The target is a bacterial NifU N-terminal domain-containing protein of the NIF iron-sulfur cluster assembly system.

Target sequence: MNMESMYQEVILDHYKNPQHAGLREPHDCEVHHVNPSCGDELTLRVKLSGDGSTVEDVSYEAEGCSISQASTSVMAEEVIGLKVEDAMAKLEDFEKMITSRGKYEGDEDLIGDGIAFSGVAKYPARVKCALLGWKAFQAATAEALEEK

Starting minibinder, 65 residues: NKKLEEYRFFIDDIIEQIDRAIRKGEEYPENSEEYRKFYEENIKLLYKELEEMLKEYLKELKEEQ

A model of the two together, with the target as the first chain:
């Protein structure tokens, strides 16, 4: 089987077994994001360390297509426990991959299971789905840092 | 066949997304430039993706499970 089939299995696994789902306390910031193309919704919470340098927790409730839910699961798995700057480096690589129209496959050392979405990058209508959780995390973290 | 089941799942998933996008499109005024742009950039592209997925599904059926 080709690589697209292997990536579909990873996406399905994250959809069926979402990592870190469910809104949790304590949190520093909560955001609500919507994909305007189809109405996919996400409520996401971030908890940073006291000095704001480390992502202590990310929690969320998502409703939408398999791509948006699986991508959010991958994002949470990748960023929890990291320094904020390292989490942002992962976001940058994932966004570069997903907006590349399939020309950049991503760096597995940075985004882990996120490379499964390189096949999704070929479909412009699905790019917003794949980015929903990552952009919500970015927004929530930025707002949390402003309040420190 | 697990691979065929995965194709069927993602085909169903995109059909549901198309349905949601069509309903979202109904929020635009009839014959508006905003609707035309929404259709071209979202709904039309999703139908193209579905067509490609169906072609891959049929190819996999022919190559055995």
């Amino acid at each position: 089987m080709n690589m697209e089939s292997m990536y579909q299995e990873v996406i399905l696994d994250h959809y069926k077994n979402p990592q870190h789902a469910g809104l949790r306390e304590p949190h520093d910031c909560e955001v609500h994001h919507v994909n305007p193309s189809c109405g996919d919704e996400l409520t996401l919470r971030v908890k940073l360390s006291g000095d704001g340098s480390t992502v202590e927790d990310v929690s969320y409730e998502a409703e939408g297509c398999s791509i948006s839910q699986a991508s959010t699961s991958v994002m949470a798995e990748e960023v929890i426990g990291l320094k904020v700057e390292d989490a942002m480096a992962k976001l940058e690589d994932f966004e570069k991959m997903i907006t590349s129209r399939g020309k950049y496959e991503g760096d597995e050392d940075l985004i882990g299971d996120g490379i499964a979405f390189s096949g999704v990058a070929k479909y412009p209508a699905r790019v917003k789905c794949a980015l929903l959780g990552w952009k919500a995390f970015q927004a929530a973290t930025a707002e949390a840092l402003e309040e420190k | 066949n697990k691979k065929l089941e995965e194709y069927r799942f993602f085909i169903d998933d995109i059909i549901e997304q198309i349905d949601r996008a069509i309903r979202k499109g109904e929020e635009y005024p009839e014959n508006s430039e905003e609707y035309r742009k929404f259709y071209e950039e979202n709904i039309k592209l999703l139908y193209k993706e579905l067509e490609e997925m169906l072609k891959e599904y049929l190819k996999e059926l022919k190559e055995e499970q």

The binder meets the site with two helices. Helix 1 lies against the target's hydrophobic Ile11, Leu12 and Tyr15, then passes Ser66, Cys65 and Cys38 to reach Asp40. Helix 2 faces target Ser37 and the stretch from Tyr123 to Arg126. Each variant is built on the best design so far, called the template. All structures and outcomes come from comparing computed models of the interface, not from measurement.

What does M53R do in helix 2?

Result: It outperforms the starting design in silico and becomes the template. Binder Met53 has no consistent partner, whereas arginine rests against target Tyr123. That contact may outweigh the like charge of target Arg126 nearby and the loss of binder Gln17's contacts with it.

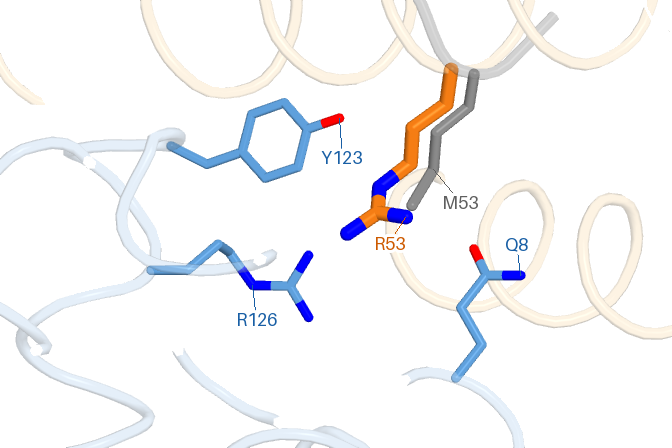
M53R, with the old side chain in gray, the new one in orange, and target Gln8, Tyr123 and Arg126 in blue. Only one of the repeated predictions is pictured each time, with dashes for its possible hydrogen bonds; the discussion ignores those that don't recur across predictions.

How does F38A/L45F/L46F, all in helix 2, fare?

Result: It comes out behind in the prediction and is dropped. Binder Ala38 still meets target Ser37, Phe45 settles against target Pro124, and Phe46 adds target Cys38. These extra contacts do not explain the decline.

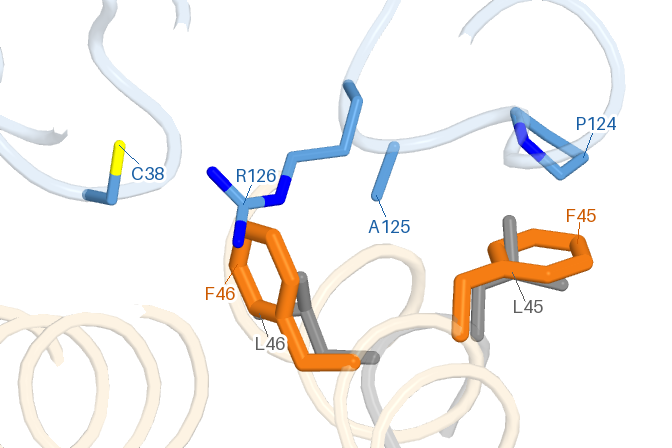
L45F and L46F beside target Cys38, Pro124, Ala125 and Arg126.

What follows from A21V in helix 1?

Result: The substitution is predicted to be harmless, and the template stays. Alanine only grazes target Ser37, while the larger valine reaches target Cys38 without evident benefit.

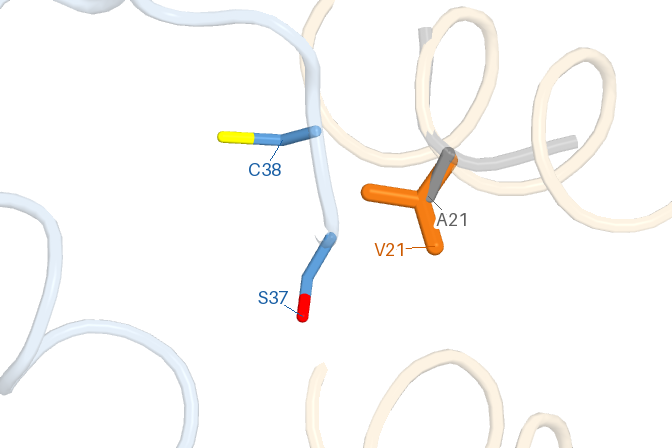
A21V next to target Ser37 and Cys38.

What happens with F10W/F38W, a tryptophan in each helix?

Result: The variant underperforms badly in silico. Binder Trp10 gains a hydrogen bond to target Gln8 and trades target Leu12 for Ile67, while Trp38 replaces packing against target Ser37 with a bond to its backbone. Binder Asp13 loses its packing against target Ser66, so the bigger rings may disturb the fit.

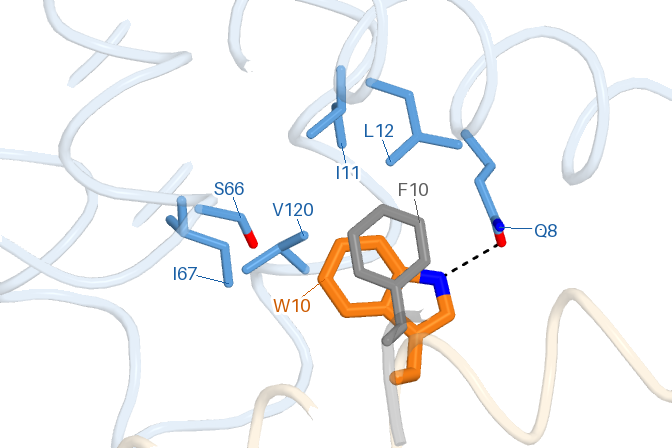
F10W among target Gln8, Ile11, Leu12, Ser66 and Ile67.

How does helix 1 respond to F9Q?

Result: This single substitution is predicted to be very harmful. Binder Phe9 lies against target Leu12, Tyr15 and Ser66, and with glutamine the binder can no longer be placed reliably. A flexible amide is probably a poor substitute for a flat ring on this largely hydrophobic patch.

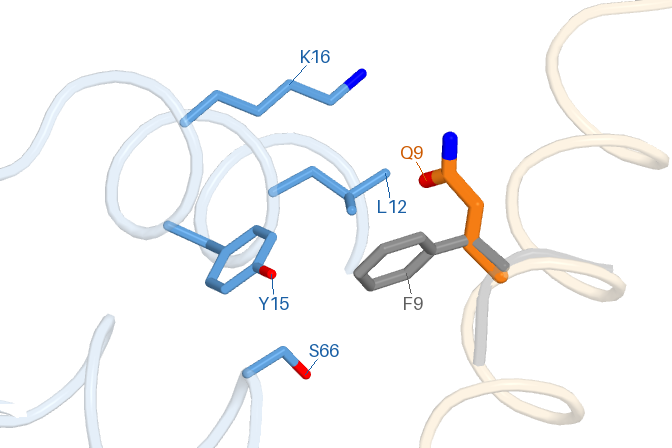
F9Q laid onto the template's pose, with target Leu12, Tyr15, Lys16 and Ser66.

Where does F10Y/K24T, both in helix 1, leave the design?

Result: It comes out far behind in the prediction. Binder Tyr10 hydrogen-bonds to the backbone of target Gln8 and keeps target Ile11 but not Leu12. Position 24 skims target Pro36 and Ser37 either way. Suspicion falls on a hydroxyl added in greasy surroundings, though neither substitution is tested alone.

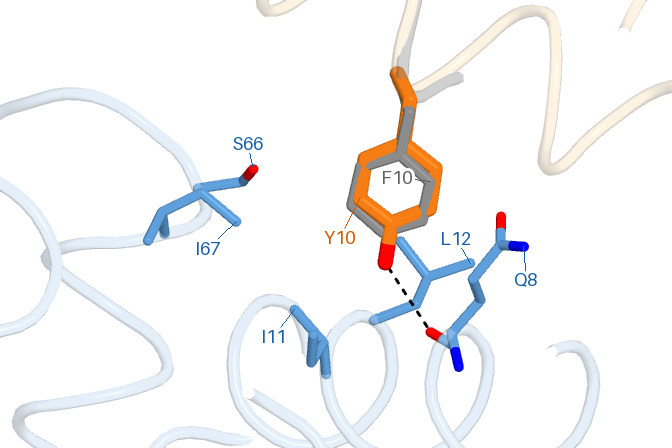
F10Y with target Gln8, Ile11, Leu12, Ser66 and Ile67.

What about Q17H/A21T, one turn apart on helix 1?

Result: The pair is predicted to be helpful and is carried forward. Binder His17 covers target Cys38 and Cys65 as glutamine did, and Thr21 only brushes target Ser37 and Cys38. Elsewhere, binder Tyr7 now meets target Gln8 and binder Lys24 meets target Cys38, suggesting a subtle reseating of the helix.

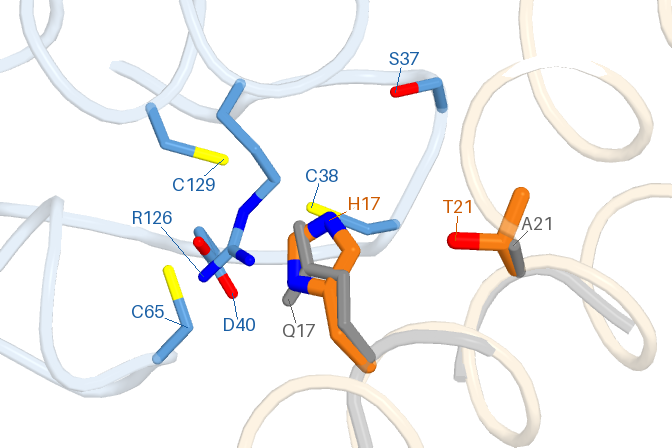
Q17H and A21T near target Ser37, Cys38, Asp40, Cys65 and Arg126.

What is the effect of N42A/E49Y in helix 2?

Result: The variant falls far behind in the prediction, with no trustworthy docking. It removes binder Asn42's hydrogen bond to target Ser37 and Glu49's salt bridge to target Arg126. Either or both may be needed to hold helix 2 in place.

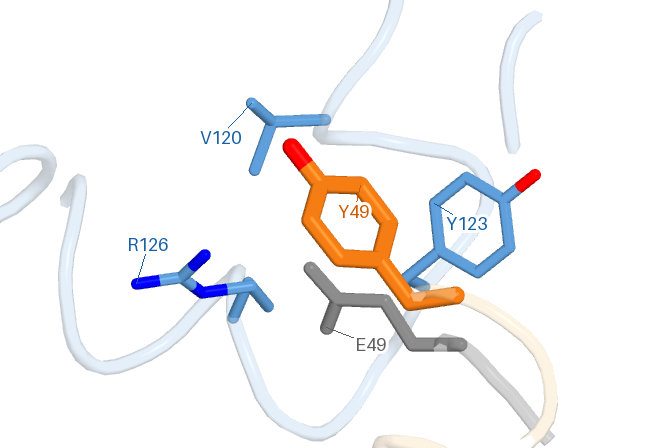
E49Y with target Val120, Tyr123 and Arg126.

Does K3S, near the start of helix 1, change anything?

Result: The prediction is level, and binder Lys3 stays. Both side chains make only glancing contact around target Ser5, so little seems to be at stake.

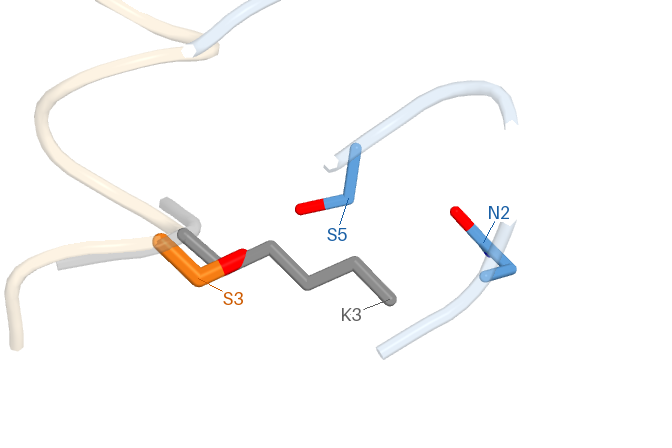
K3S beside target Asn2 and Ser5.

How does F10L/D13T/F38Y, spanning both helices, compare?

Result: It underperforms by a wide margin in silico, and its placement is uncertain. In the template, binder Phe10 covers target Gln8 and Ile11, Phe38 meets target Ser37, and Asp13 bonds to target Ser66 and Arg126. Threonine cannot form aspartate's salt bridge, a plausible cause that is entangled with the two ring changes.

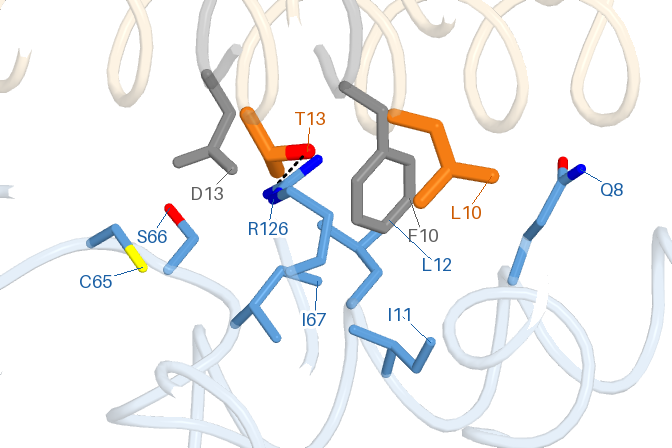
D13T and F10L with target Gln8, Ile11, Leu12, Ser66 and Arg126.

What comes of Y7R/K24N in helix 1 together with R53H in helix 2?

Result: The set is predicted to be harmful. Binder Arg7 exchanges packing against target Gln8 for a salt bridge to target Glu4, and Asn24 adds hydrogen bonds to the backbone of target Pro36 and Ser37. However, His53 hardly reaches the target, and binder Glu56 loses its salt bridge to target Lys122. The new bonds apparently do not compensate.

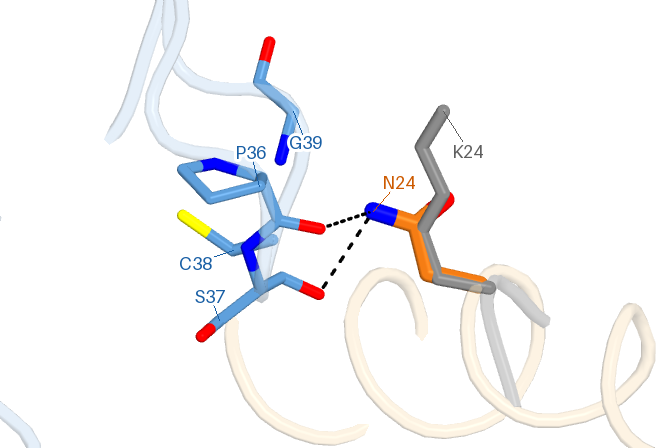
K24N along target Pro36, Ser37, Cys38 and Gly39.

What does E6I/E52D, one substitution per helix, produce?

Result: It comes out ahead in the prediction and becomes the template. Binder Glu6 sat close to the similarly charged target Glu9; isoleucine removes that charge and lies across target Gln8, Glu9 and Leu12. Binder Asp52 adds a hydrogen bond to target Tyr123. Relieved repulsion, broader packing and the new bond could all contribute.

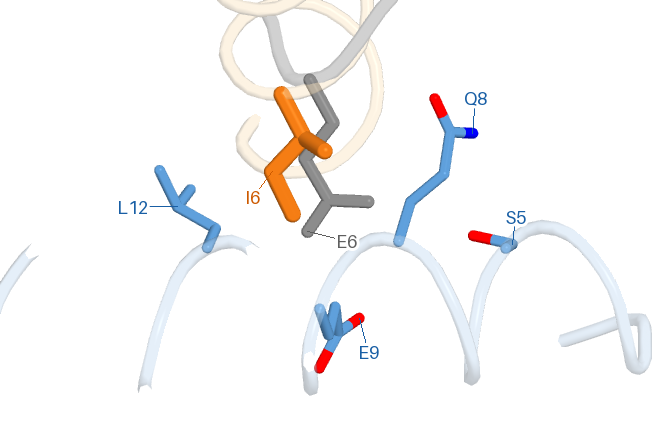
E6I facing target Ser5, Gln8, Glu9 and Leu12.

How does the template take F9M/F10W in helix 1 with E41D in helix 2?

Result: The variant underperforms in silico. Binder Met9 keeps target Leu12 and gains Lys16, but gives up Tyr15 and Ser66. Trp10 adds target Ile67, and once again binder Asp13 loses its packing against target Ser66. Position 41 remains peripheral, making the helix 1 substitutions the likelier causes.

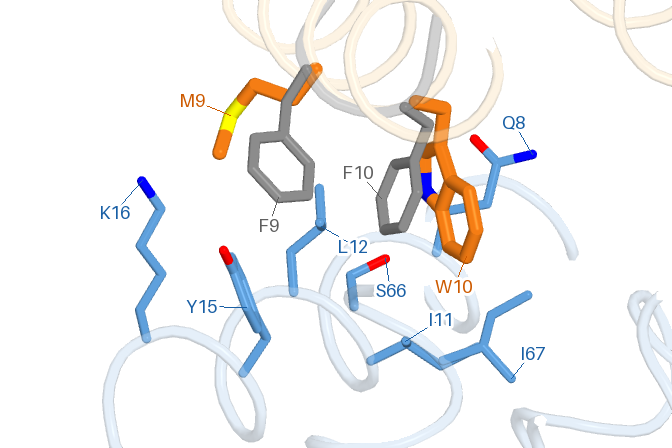
F9M and F10W with target Ile11, Leu12, Tyr15, Lys16, Ser66 and Ile67.

What happens when helix 1 carries Y7K/H17E/T21S?

Result: It roughly ties in the prediction and is not adopted. Binder Lys7 makes less contact with target Gln8 than tyrosine, while Ser21 gains a hydrogen bond to the backbone of target Ser37. Glu17 still covers target Cys38 and Cys65 but brings a negative charge near target Asp40. Gains and costs may cancel.

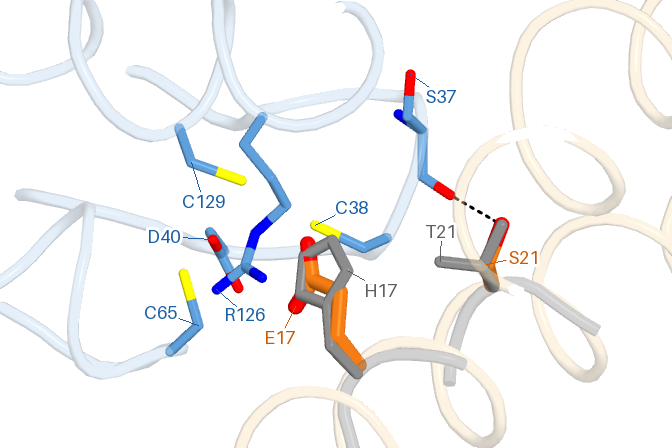
H17E and T21S near target Ser37, Cys38, Asp40 and Cys65.

And when the same helix carries Y7K/I14T/R23K?

Result: This variant outperforms the template in silico and replaces it. Binder Lys7 now hydrogen-bonds to target Gln8, and Thr14 to target Arg126, where the old side chains only packed. Position 23 has no regular partner before or after, and binder Asp52 gains a salt bridge to target Lys122. Polar partners plausibly suit these polar target residues, but no substitution is isolated.

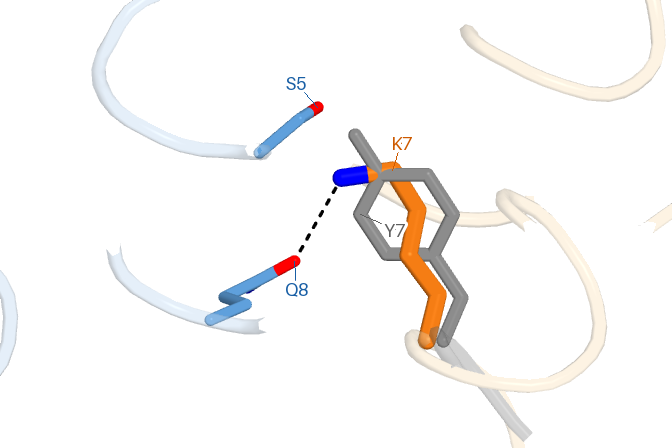
Y7K beside target Ser5 and Gln8.

How does F9H behave in helix 1?

Result: It is predicted to be harmless, and the template keeps phenylalanine. Histidine preserves the contacts with target Leu12, Tyr15 and Ser66 and adds a hydrogen bond to that serine. Compared with glutamine and methionine, it suggests that a flat ring matters more here than hydrophobicity alone.

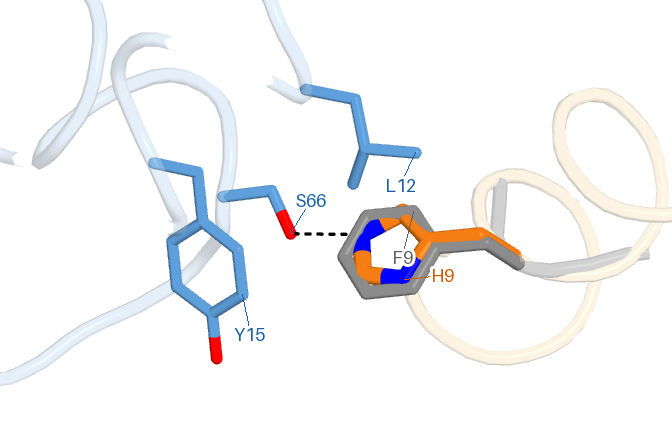
F9H against target Leu12, Tyr15 and Ser66.

What about H17Q, which restores the original helix 1 residue?

Result: The two designs perform about equally in silico, so binder His17 remains. Both side chains lie against target Cys38, Cys65 and Arg126. The earlier gain from Q17H/A21T therefore cannot simply be credited to histidine.

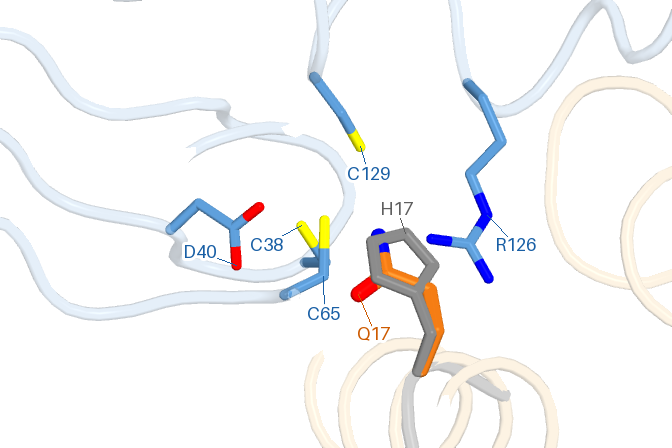
H17Q with target Cys38, Asp40, Cys65, Arg126 and Cys129.

Where does K3T/D13Y/N42L, across both helices, land?

Result: It is predicted to be very harmful, leaving no dependable binding arrangement. In the template, binder Lys3 touches target Met1, Asp13 links target Ser66 and Arg126, and Asn42 bonds to target Ser37. Since position 3 tolerates serine, losing the two short polar side chains is the likelier explanation.

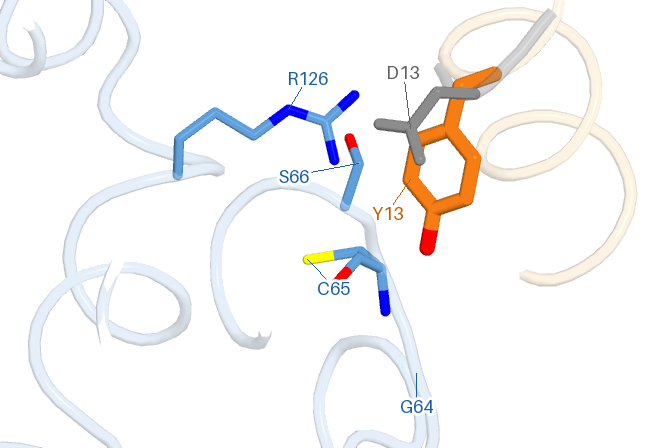
D13Y near target Gly64, Cys65, Ser66 and Arg126.

What is the effect of K3I/K24Y in helix 1 plus E64S in helix 2?

Result: The prediction is essentially unchanged, as is the template. Binder Ile3 adds target Ser5, Tyr24 exchanges target Ser37 for Pro36 and Gly39, and position 64 stays unengaged. The added packing may be offset by losses, including binder Asn42's bond to target Ser37 and Asp52's salt bridge to target Lys122.

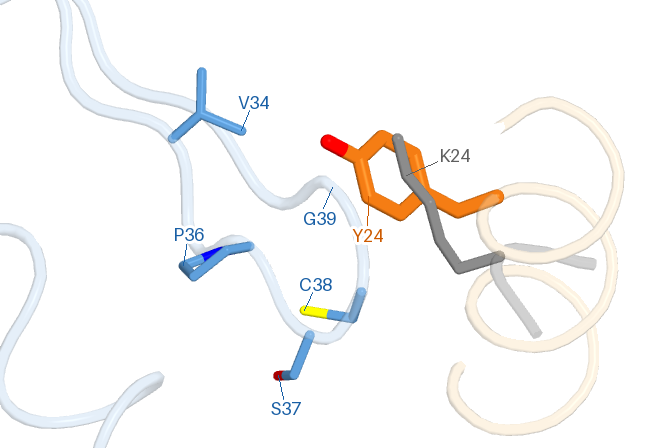
K24Y alongside target Val34, Pro36, Ser37, Cys38 and Gly39.

The best design overall carries E6I/Y7K/I14T/Q17H/A21T/R23K/E52D/M53R. It comes out far ahead of the start in the prediction, with a confidently modelled interface.

Final sequence: NKKLEIKRFFIDDTIEHIDRTIKKGEEYPENSEEYRKFYEENIKLLYKELEDRLKEYLKELKEEQ

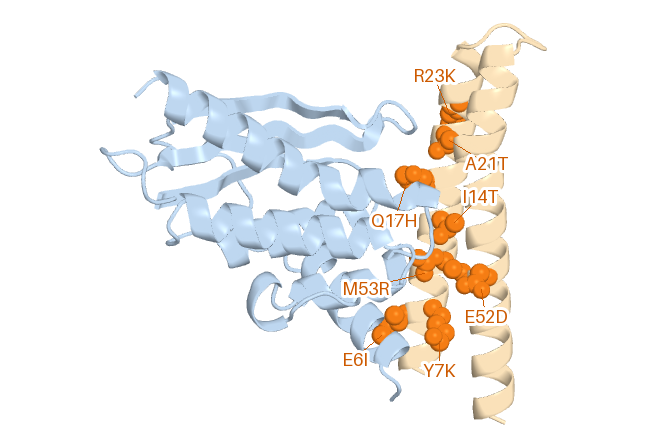
The final complex, with the target in pale blue, the binder in pale orange, and side chains that differ from the start as orange spheres.

Against this target, the predictions favor a flat ring at binder position 9, phenylalanine or histidine, over target Leu12, Tyr15 and Ser66, and phenylalanine at 10 against target Gln8 and Ile11. They also favor binder Asp13 linking target Ser66 and Arg126, Glu49 pairing with that same arginine, and Phe38 and Asn42 meeting target Ser37. Every variant altering binder position 10, 13, 38, 42 or 49 falls behind, although always with several substitutions at once.

Around this core, the favored combinations put a hydrophobic side chain at binder position 6, beside target Glu9, and hydrogen-bonding ones at 7 and 14, for target Gln8 and Arg126. A short acid at 52 and arginine at 53 suit the region around target Tyr123. Binder positions 3, 17 and 21 accept several side chains.

The predictions argue against flexible chains at binder position 9, larger rings at 10, and removal of the polar anchors. Extra contacts alone are a poor guide, since several variants gain them and still tie or fall behind.